# Side-chain replacements in an antibody Fv against a 4Fe-4S binding protein

The target was a 4Fe-4S binding protein from Actinomycetota: MSKDYAFSHDPKRCIKCYTCEIACKQWRGIDPGAFKLRRVYEVTTGSFPQVTRTFHSIACMHCPDAPCIPACSPGAISKNPADGIVRVDASKCNGCRECLEACPFSVPAFDSDGIMHLCDLCADRLAYGKQPICVEACPTHALRWRLSEKGCG

The starting Fv, with heavy (H:) and light (L:) chains each numbered sequentially, was: VH: EVKLVESGGGLVQPGGSLRLSCATSGFPFQLDKMAWVRQPPGKALEWLAFIWNIPRDYTTDYSASVKGRFTISRDNSQSILYLQMNTLRAEDSATYYCARSEYGEDGYQYWGQGTLVTVSA VL: QVLMTQTPLSLPVSLGDQASISCRSSQSLQYSEGFALLEWYLQKPGQSPKLLIYKASNRASGVPDRFSGSGSGTDFTLKISRVEAEDLGVYYCFQHHRGRRTFGGGTKLEIK

Backbone model:
């Protein structure tokens, strides 16, 4: 799986602390509950006594060929070519959920009004030279990030 | 190694019930989307049922041909996909495949070898 | 319900020939900016289906570059530039546009 994604997560380094999930909610002002932009999943493989549990921190990957964009008929989803960030214009979203079918990671999240939201790579933090809050909060560096080439720079 | 192995096929009378199993191994099952697809002898593939992964809370979809009679489910602790088939009819006679869409990918990359169901008086 | 019609039903070829298989949908599968959730599968005799193409034109891992997919809207095509013996079997298109899921009726590629 050799793709040019904005995030990578190493399950072997993850200590299942959920700090990335919580930090994202706190930075974006998201109340406790099911609505999340970044979610940690516990995944079990094998059978007793050879059971392995791994943890996977997942949010929008800001894909180079983001399938959610053409799937959105109202045109609410776009990718800025200058920074590679996939963004949602909530005022254009009609709640049809087509983006969810198209996303190979199933990351589109819907608020209580049925409006879709995605991680925005903490663009406000990037503007001040800081990294995404989830990456900064990860104590073992299991969660890493990158940005596509910035303009002519 | 990724493996999908269907079982539970056999001969059943019209109106009967059968539960198919798809034992999976080699990958984190809970992140995968799964489907059942059937093929009557000498006929085309027909999609039947779909079950989402853990990010979508394992919600399900069905084709009109089986909705209300068949139920797709998964046992995530044992990594087994099921198809409960009720009120079976002669036209349900087919080879039944389980299929897996790998997390982060499109399409069904992995298929079992199939299990034969024959509905006959 | 979206109907998928494949033509031809049977395509006899000689090894080394180019082959072209058509899939037409009863409704547009076109998203606004140009891709369709349309896949192509090959089922060789006695085997399970194998994914060849996804999103109308992207080759799956391990699929030779002699396979190419194209099309938009209601009309989709799978081309094989030089047919080899391992390519023989039945080809199916599959759509899952807007959560609706339908296989085409199949096209059998066989030696003439």
């Amino acid at each position: 799986m050799s793709k040019d994604y904005a995030f990578s997560h190493d399950p072997k380094r993850c200590i299942k602390c959920y700090t990335c999930e919580i930090a994202c909610k706190q930075w974006r002002g998201i109340d406790p509950g099911a609505f999340k932009l970044r979610r940690v999943y516990e995944v079990t493989t094998g059978s007793f006594p050879q059971v392995t549990r791994t943890f996977h921190s997942i949010a929008c990957m800001h894909c180079p060929d983001a399938p959610c964009i053409p799937a959105c008929s109202p045109g609410a989803i776009s990718k800025n070519p200058a920074d590679g960030i996939v963004r949602v214009d909530a005022s254009k979203c009609n709640g049809c959920r087509e983006c969810l079918e198209a996303c190979p990671f199933s990351v589109p999240a819907f608020d209580s009004d049925g409006i879709m939201h995605l991680c925005d790579l903490c663009a406000d933090r990037l503007a001040y030279g800081k990294q995404p809050i989830c990456v900064e909060a990860c104590p073992t560096h299991a969660l890493r990030w990158r940005l596509s080439e910035k303009g002519c720079g | 190694e990724v493996k999908l192995v269907e079982s539970g096929g056999g001969l059943v009378q019209p109106g009967g019930s059968l539960r198919l199993s798809c034992a999976t191994s080699g990958f984190p099952f809970q992140l995968d989307k799964m489907a059942w697809v059937r093929q009557p002898p000498g006929k085309a593939l027909e999609w039947l049922a779909f079950i989402w992964n853990i990010p979508r809370d394992y919600t399900t979809d069905y084709s009109a041909s089986v909705k209300g009679r068949f139920t797709i489910s998964r046992d995530n602790s044992q990594s087994i996909l099921y198809l409960q088939m009720n009120t079976l009819r002669a036209e349900d006679s087919a080879t039944y495949y389980c299929a897996r869409s790998e997390y982060g990918e499109d399409g069904y990359q992995y298929w079992g070898q199939g299990t034969l169901v024959t509905v006959s008086a | 319900q979206v109907l998928m019609t494949q033509t031809p039903l049977s395509l006899p070829v000689s090894l080394g020939d180019q082959a072209s298989i058509s899939c037409r949908s009863s409704q547009s599968l076109q998203y606004s900016e140009g891709f369709a959730l349309l896949e192509w599968y090959l089922q060789k005799p006695g085997q399970s289906p194998k994914l060849l193409i996804y999103k109308a034109s992207n080759r799956a891992s391990g699929v030779p570059d002699r396979f190419s997919g194209s099309g938009s809207g209601t009309d989709f095509t799978l081309k094989i530039s030089r047919v080899e013996a391992e390519d023989l079997g039945v080809y199916y298109c599959f759509q899952h546009h807007r959560g609706r899921r339908t296989f085409g009726g199949g096209t059998k590629l066989e030696i003439k």

All structures and binding changes were computational predictions, not laboratory measurements.

## H:P55→F, H:G104→N, L:F35→M and L:L37→G

In CDR-H2, H:P55 lay against Y41 and S106 (unprefixed residues are the target's). In CDR-H3, H:G104 shared a backbone hydrogen bond with P104. In CDR-L1, L:F35 rested on P67 and P70, while L:L37 had no consistent partner. The fourfold mutant scored far below the starting design, which remained the reference. It could not be placed reliably on the target, and no single replacement could be blamed.

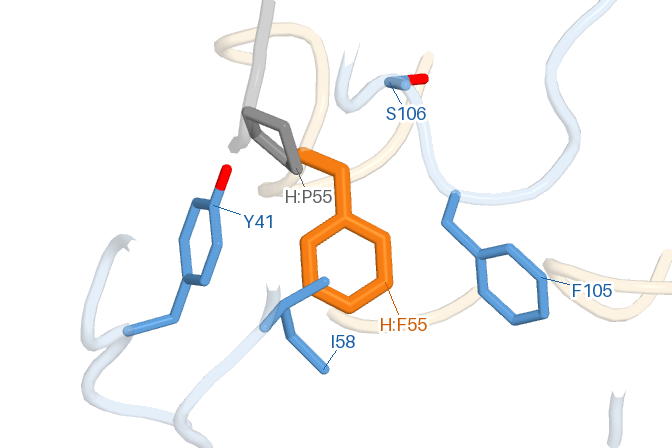
H:P55→F beside Y41, I58, F105 and S106, with the old side chain gray, the new one orange and target residues blue. Each close-up shows one of several predicted models, with close polar atoms joined by dashes; some don't hold up in repeat predictions, and the text doesn't count them.

## L:H96→T

L:H96, in CDR-L3, only grazed E101. The mutant scored level with the reference and was not kept. Threonine found no lasting contact, and a backbone hydrogen bond between L:S32 and P70 disappeared, apparently at little cost.

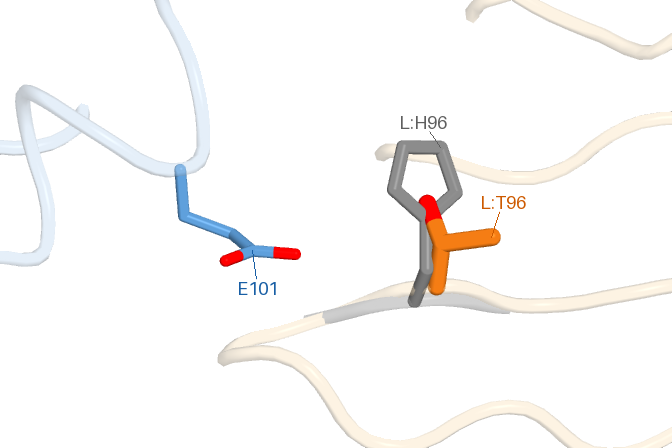
L:H96→T near E101.

## H:R56→Q

H:R56, in CDR-H2, leaned on L100. The mutant was expected to be a stronger binder and became the reference. Glutamine kept that packing and added hydrogen bonds to the backbone of S106 and P108, while H:N53 bonded to S106 and H:W52 reached L100. A neutral amide, able both to donate and to accept hydrogen bonds, probably suited this loop's backbone better than the longer, charged arginine.

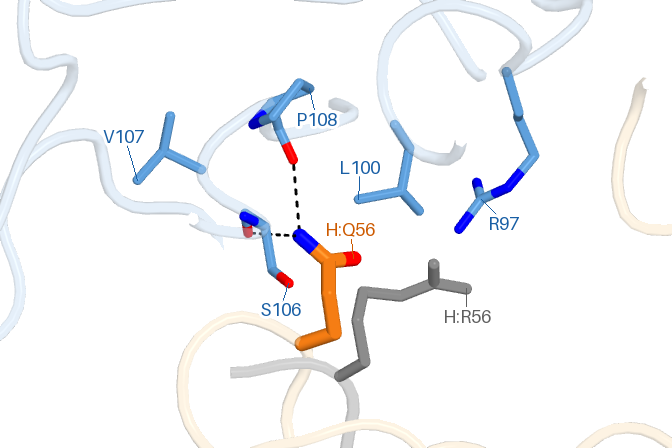
H:R56→Q among R97, L100, S106, V107 and P108.

## L:L37→G

L:L37 now packed against the helix residues E101 and A102. The calculation disfavored the mutant. Glycine touched neither residue, and L:H96 lost a hydrogen bond it had formed with E101. Leucine probably both filled space and supported its polar neighbor.

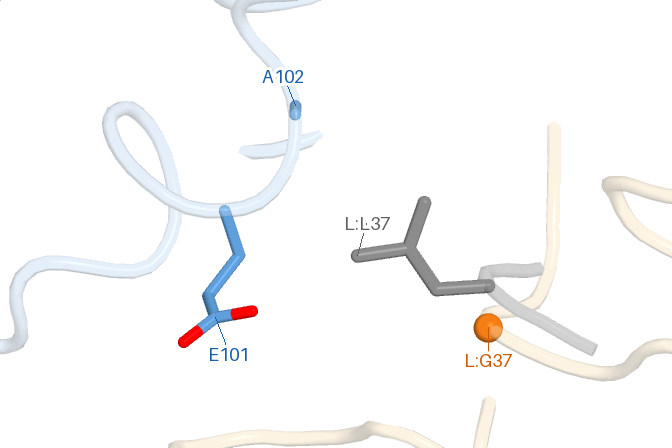
L:L37→G beside E101 and A102.

## H:Q56→Y

H:Q56 linked L100 packing to the backbone bonds at S106 and P108. The tyrosine mutant scored far below the reference and gave no dependable model of the complex. A bulky ring presumably could not reproduce the amide's bonding geometry.

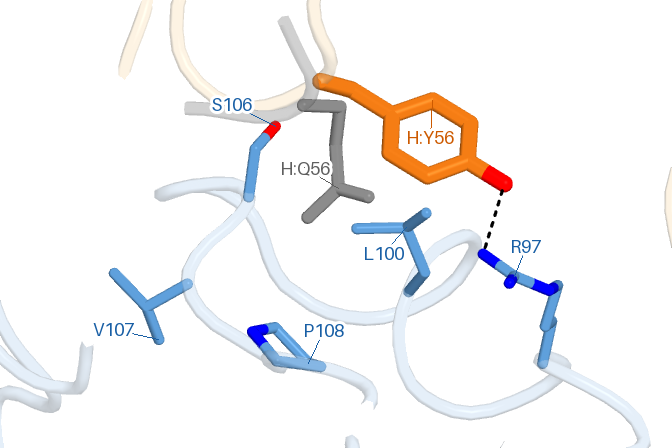
H:Q56→Y among R97, L100, S106, V107 and P108.

## H:Y103→E

H:Y103, in CDR-H3, packed on F105 and hydrogen-bonded to its backbone. The mutant was expected to be a much weaker binder. Glutamate merely brushed P104 and F105, L:L37 left A102, and the framework residue H:D61 came close to the like-charged E101. A carboxylate, costly to strip of water, was probably a poor partner for a phenyl ring.

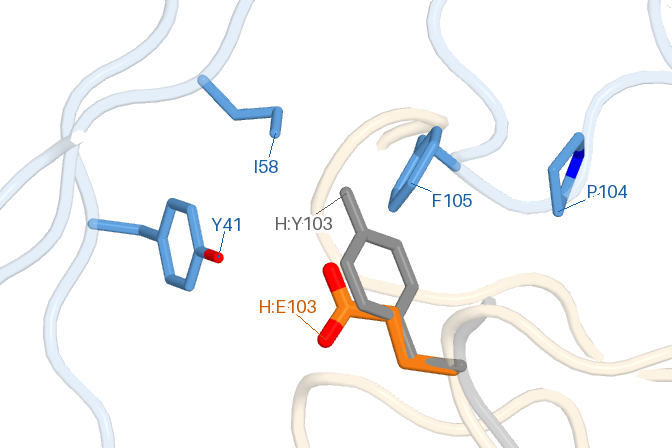
H:Y103→E near Y41, I58, P104 and F105.

## L:Y31→H

L:Y31, in CDR-L1, lay against A71 and E98. The calculation favored the mutant, which became the reference. Histidine packed on P70 and S73 and hydrogen-bonded to the P70 backbone. H:W52 gained contact with S106, L:L37 reached E98, and L:K55 bonded to the A102 backbone, although L:R98 lost its salt bridge to E98. The smaller ring may have let the light chain settle more closely.

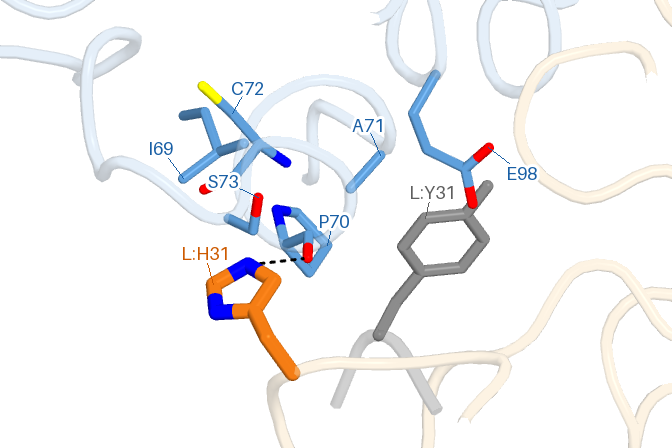
L:Y31→H beside P70, A71, S73 and E98.

## H:N53→R, H:Y103→D, H:G104→R and L:F35→M

H:N53 bonded to S106, H:Y103 and H:G104 held F105 and P104, and L:F35 covered P70, A71 and A102. The mutant was strongly disfavored by the calculation, and its placement was uncertain. Three new charges along one target loop were a plausible cause, though their effects could not be separated.

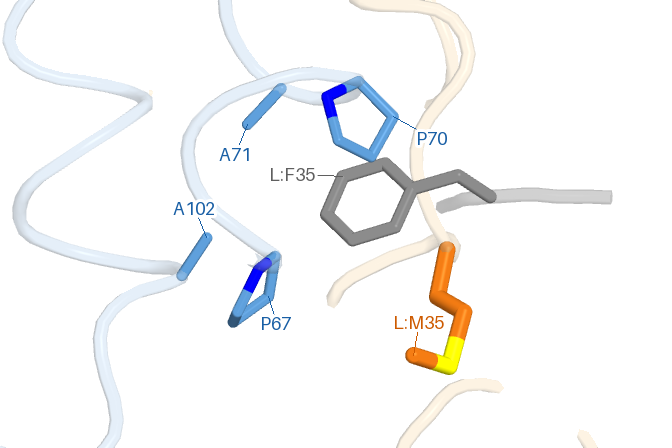
L:F35→M near P67, P70, A71 and A102.

## L:F35→I

L:F35 supplied an aromatic face to P70, A71 and A102. The mutant scored about the same as the reference, which was retained. Isoleucine packed on P67, P70 and A71 and made a backbone hydrogen bond with P70. This proline-rich patch apparently did not require an aromatic partner.

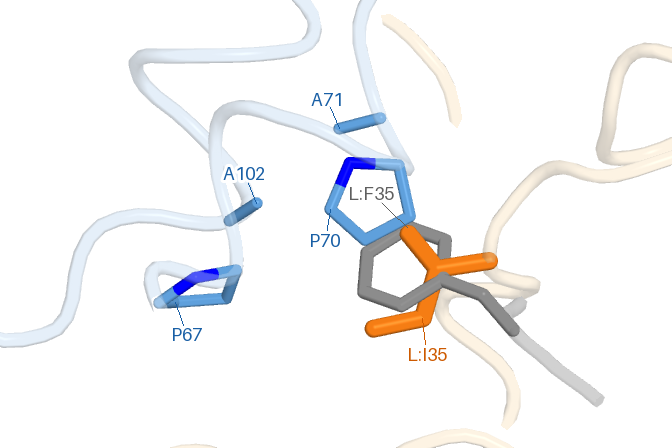
L:F35→I near P67, P70, A71 and A102.

## L:R101→N

L:R101, in CDR-L3, formed a salt bridge with E101. The mutant was expected to be a weaker binder. The short, neutral asparagine made no stable contact, and the recently gained contacts of H:W52, L:L37 and L:K55 vanished. L:R98 recovered its bridge to E98, but this apparently could not replace the charge pairing at E101.

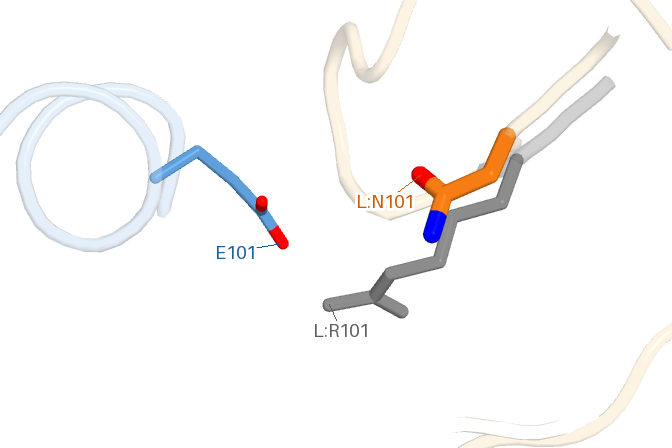
L:R101→N near E101.

## H:P55→I, L:H31→Y, L:R98→Q and L:R100→Q

H:P55 touched S106 and bonded through its backbone to R39, while L:H31 engaged P70 and S73. In CDR-L3, L:R98 contacted S73, C96 and E98, and L:R100 had no regular partner. The mutant scored above the reference and took its place.

H:I55 kept proline's contacts and added packing on Y41. The restored L:Y31 lay on A71, S73 and E98. L:Q98 lost the hydrogen bond to S73 but preserved the packing on C96 and E98 and its backbone bond to E98. L:Q100 remained unengaged. Extra nonpolar contact with Y41 may have helped, but no replacement was isolated, so the result did not show that tyrosine itself was preferable to histidine.

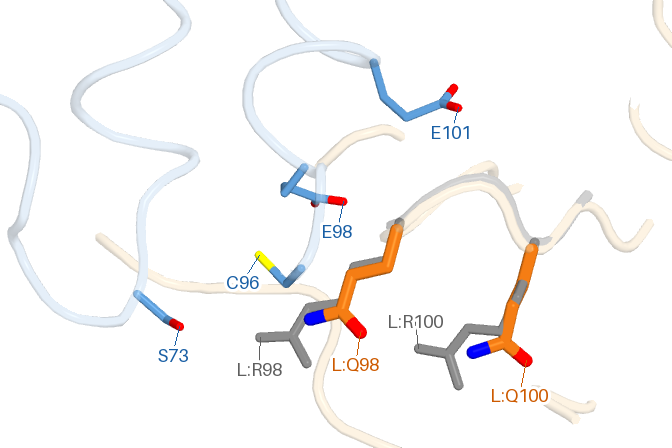
L:R98→Q and L:R100→Q near S73, C96, E98 and E101.

## H:G104→N, L:F35→W, L:L37→I and L:G99→I

H:G104 bonded to P104, L:F35 covered P70 and A71, L:L37 spanned E98, E101 and A102, and L:G99 skimmed E101. This combination scored below the reference. H:N104 kept the backbone bond and L:I99 reached R97, but L:W35 shifted to P67 and L:I37 lost its contacts. L:K55 and L:Q98 also lost hydrogen bonds. Together, the altered shapes probably loosened the light chain's fit against the helices.

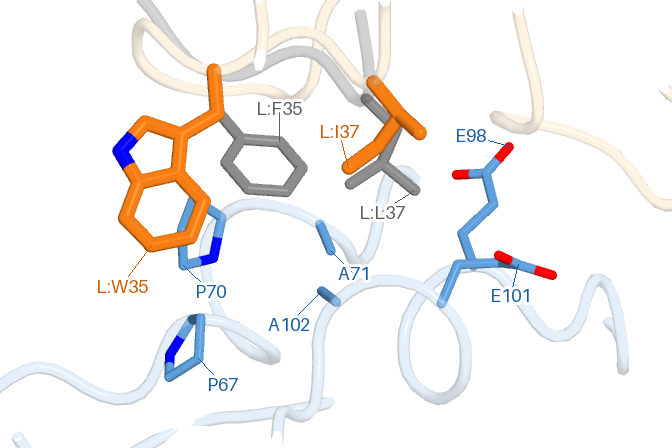
L:F35→W and L:L37→I near P67, P70, A71, E98, E101 and A102.

## H:I54→L, H:D57→E, H:Y103→R and H:G104→K

In CDR-H2, H:I54 packed on Y41 and H:D57 paired with R39, while H:Y103 and H:G104 held F105 and P104. The calculation heavily disfavored the mutant. The two conservative replacements preserved their contacts. H:R103, however, left F105 to bond with Y41, and H:K104 lost the backbone bond to P104. Disruption of CDR-H3 was therefore the likelier cause, though it was not tested separately.

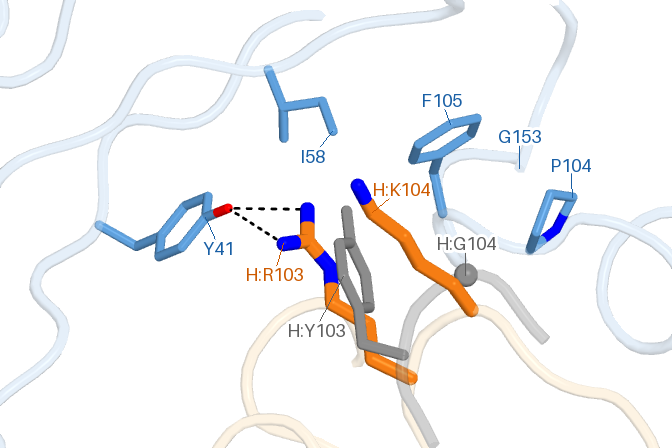
H:Y103→R and H:G104→K near Y41, I58, P104 and F105.

## H:Y103→I

H:Y103 offered F105 both packing and a hydrogen bond. The isoleucine mutant was expected to bind about as well as the reference and was not adopted. It kept only the packing, while H:I55 moved from Y41 to I58 and V107. Nonpolar contact thus seemed to matter more here than the hydrogen bond.

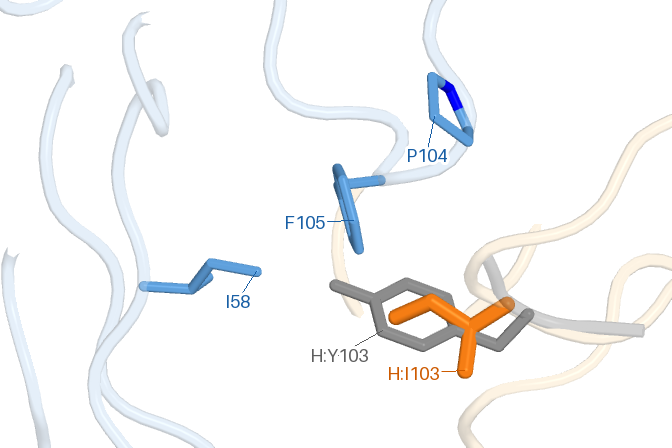
H:Y103→I beside I58, P104 and F105.

## L:E33→N

L:E33, in CDR-L1, had touched P70 at the start but no longer had a steady partner. The calculation was essentially indifferent to the replacement, and the reference stood. Asparagine was equally unengaged, consistent with a position outside the interface.

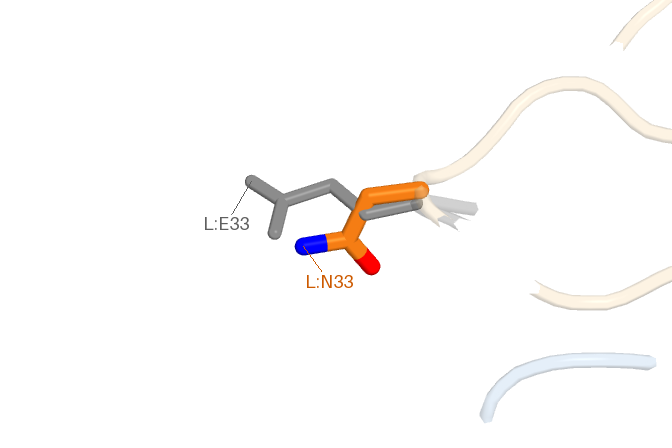
L:E33→N, with no target residue close enough to draw.

## H:Y103→G

This replacement removed the H:Y103 side chain that lay on F105. The mutant scored below the reference. Glycine scarcely reached P104, and both L:L37 and L:K55 lost A102. Beside the isoleucine and glutamate mutants, this suggested that nonpolar bulk was useful, a gap costly and a negative charge costlier still.

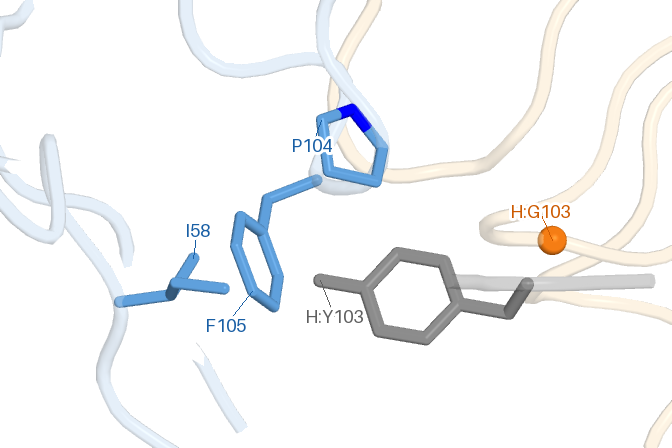
H:Y103→G near I58, P104 and F105.

## H:E105→K

H:E105, in CDR-H3, made only glancing contact with P104. The charge reversal scored on a par with the reference and was not carried forward. Lysine was just as peripheral, probably leaving its charge in solvent, and L:F35 regained contact with A102 without evident benefit.

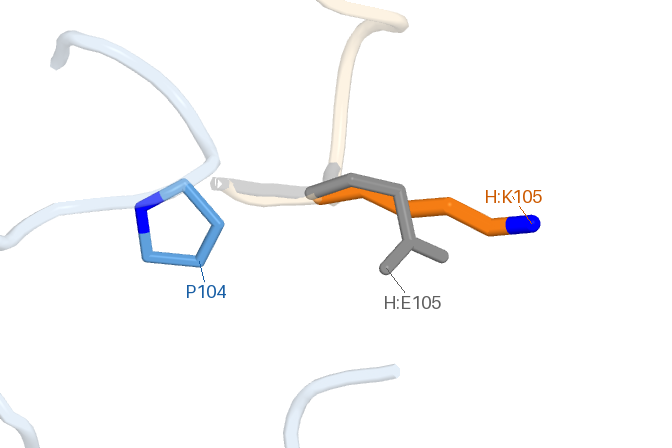
H:E105→K near P104.

## The final design and the target's preferences

The best design overall carried H:P55→I, H:R56→Q, L:R98→Q and L:R100→Q. It scored far above the start, and its interface was modelled with confidence.

Its sequence was: VH: EVKLVESGGGLVQPGGSLRLSCATSGFPFQLDKMAWVRQPPGKALEWLAFIWNIIQDYTTDYSASVKGRFTISRDNSQSILYLQMNTLRAEDSATYYCARSEYGEDGYQYWGQGTLVTVSA VL: QVLMTQTPLSLPVSLGDQASISCRSSQSLQYSEGFALLEWYLQKPGQSPKLLIYKASNRASGVPDRFSGSGSGTDFTLKISRVEAEDLGVYYCFQHHQGQRTFGGGTKLEIK

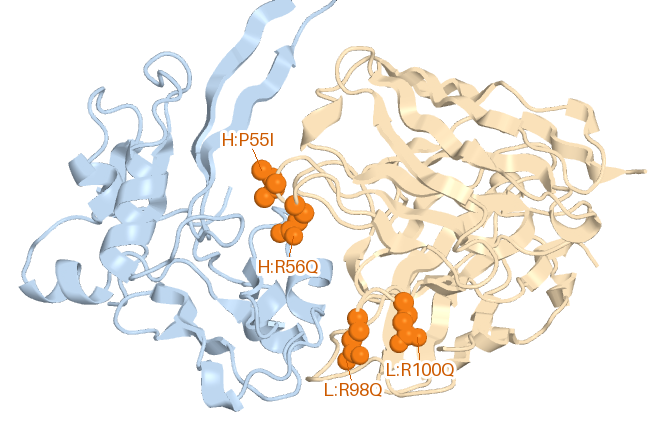
The final complex, with the target pale blue, the binder pale orange and side chains differing from the start as orange spheres.

On the heavy chain, the predictions favored glutamine at H:56 to bond with the S106 and P108 backbone, and tyrosine or isoleucine at H:103 to cover F105. The preferred model also placed nonpolar side chains at H:54 and H:55 against Y41, paired H:D57 with R39, and kept H:G104 bonded to P104.

On the light chain, they favored leucine at L:37 against E98, E101 and A102, and arginine at L:101 opposite E101. Phenylalanine and isoleucine served equally at L:35 over P70 and A71. Histidine was favored at L:31 when tested alone, although the best combination carried tyrosine. L:33 and H:105 tolerated changes of charge.

The predictions argued against tyrosine at H:56, glycine at L:37 or H:103, and loss of the L:R101 salt bridge. Every mutant with a charged residue at H:103, facing the nonpolar P104–F105 patch, was strongly disfavored.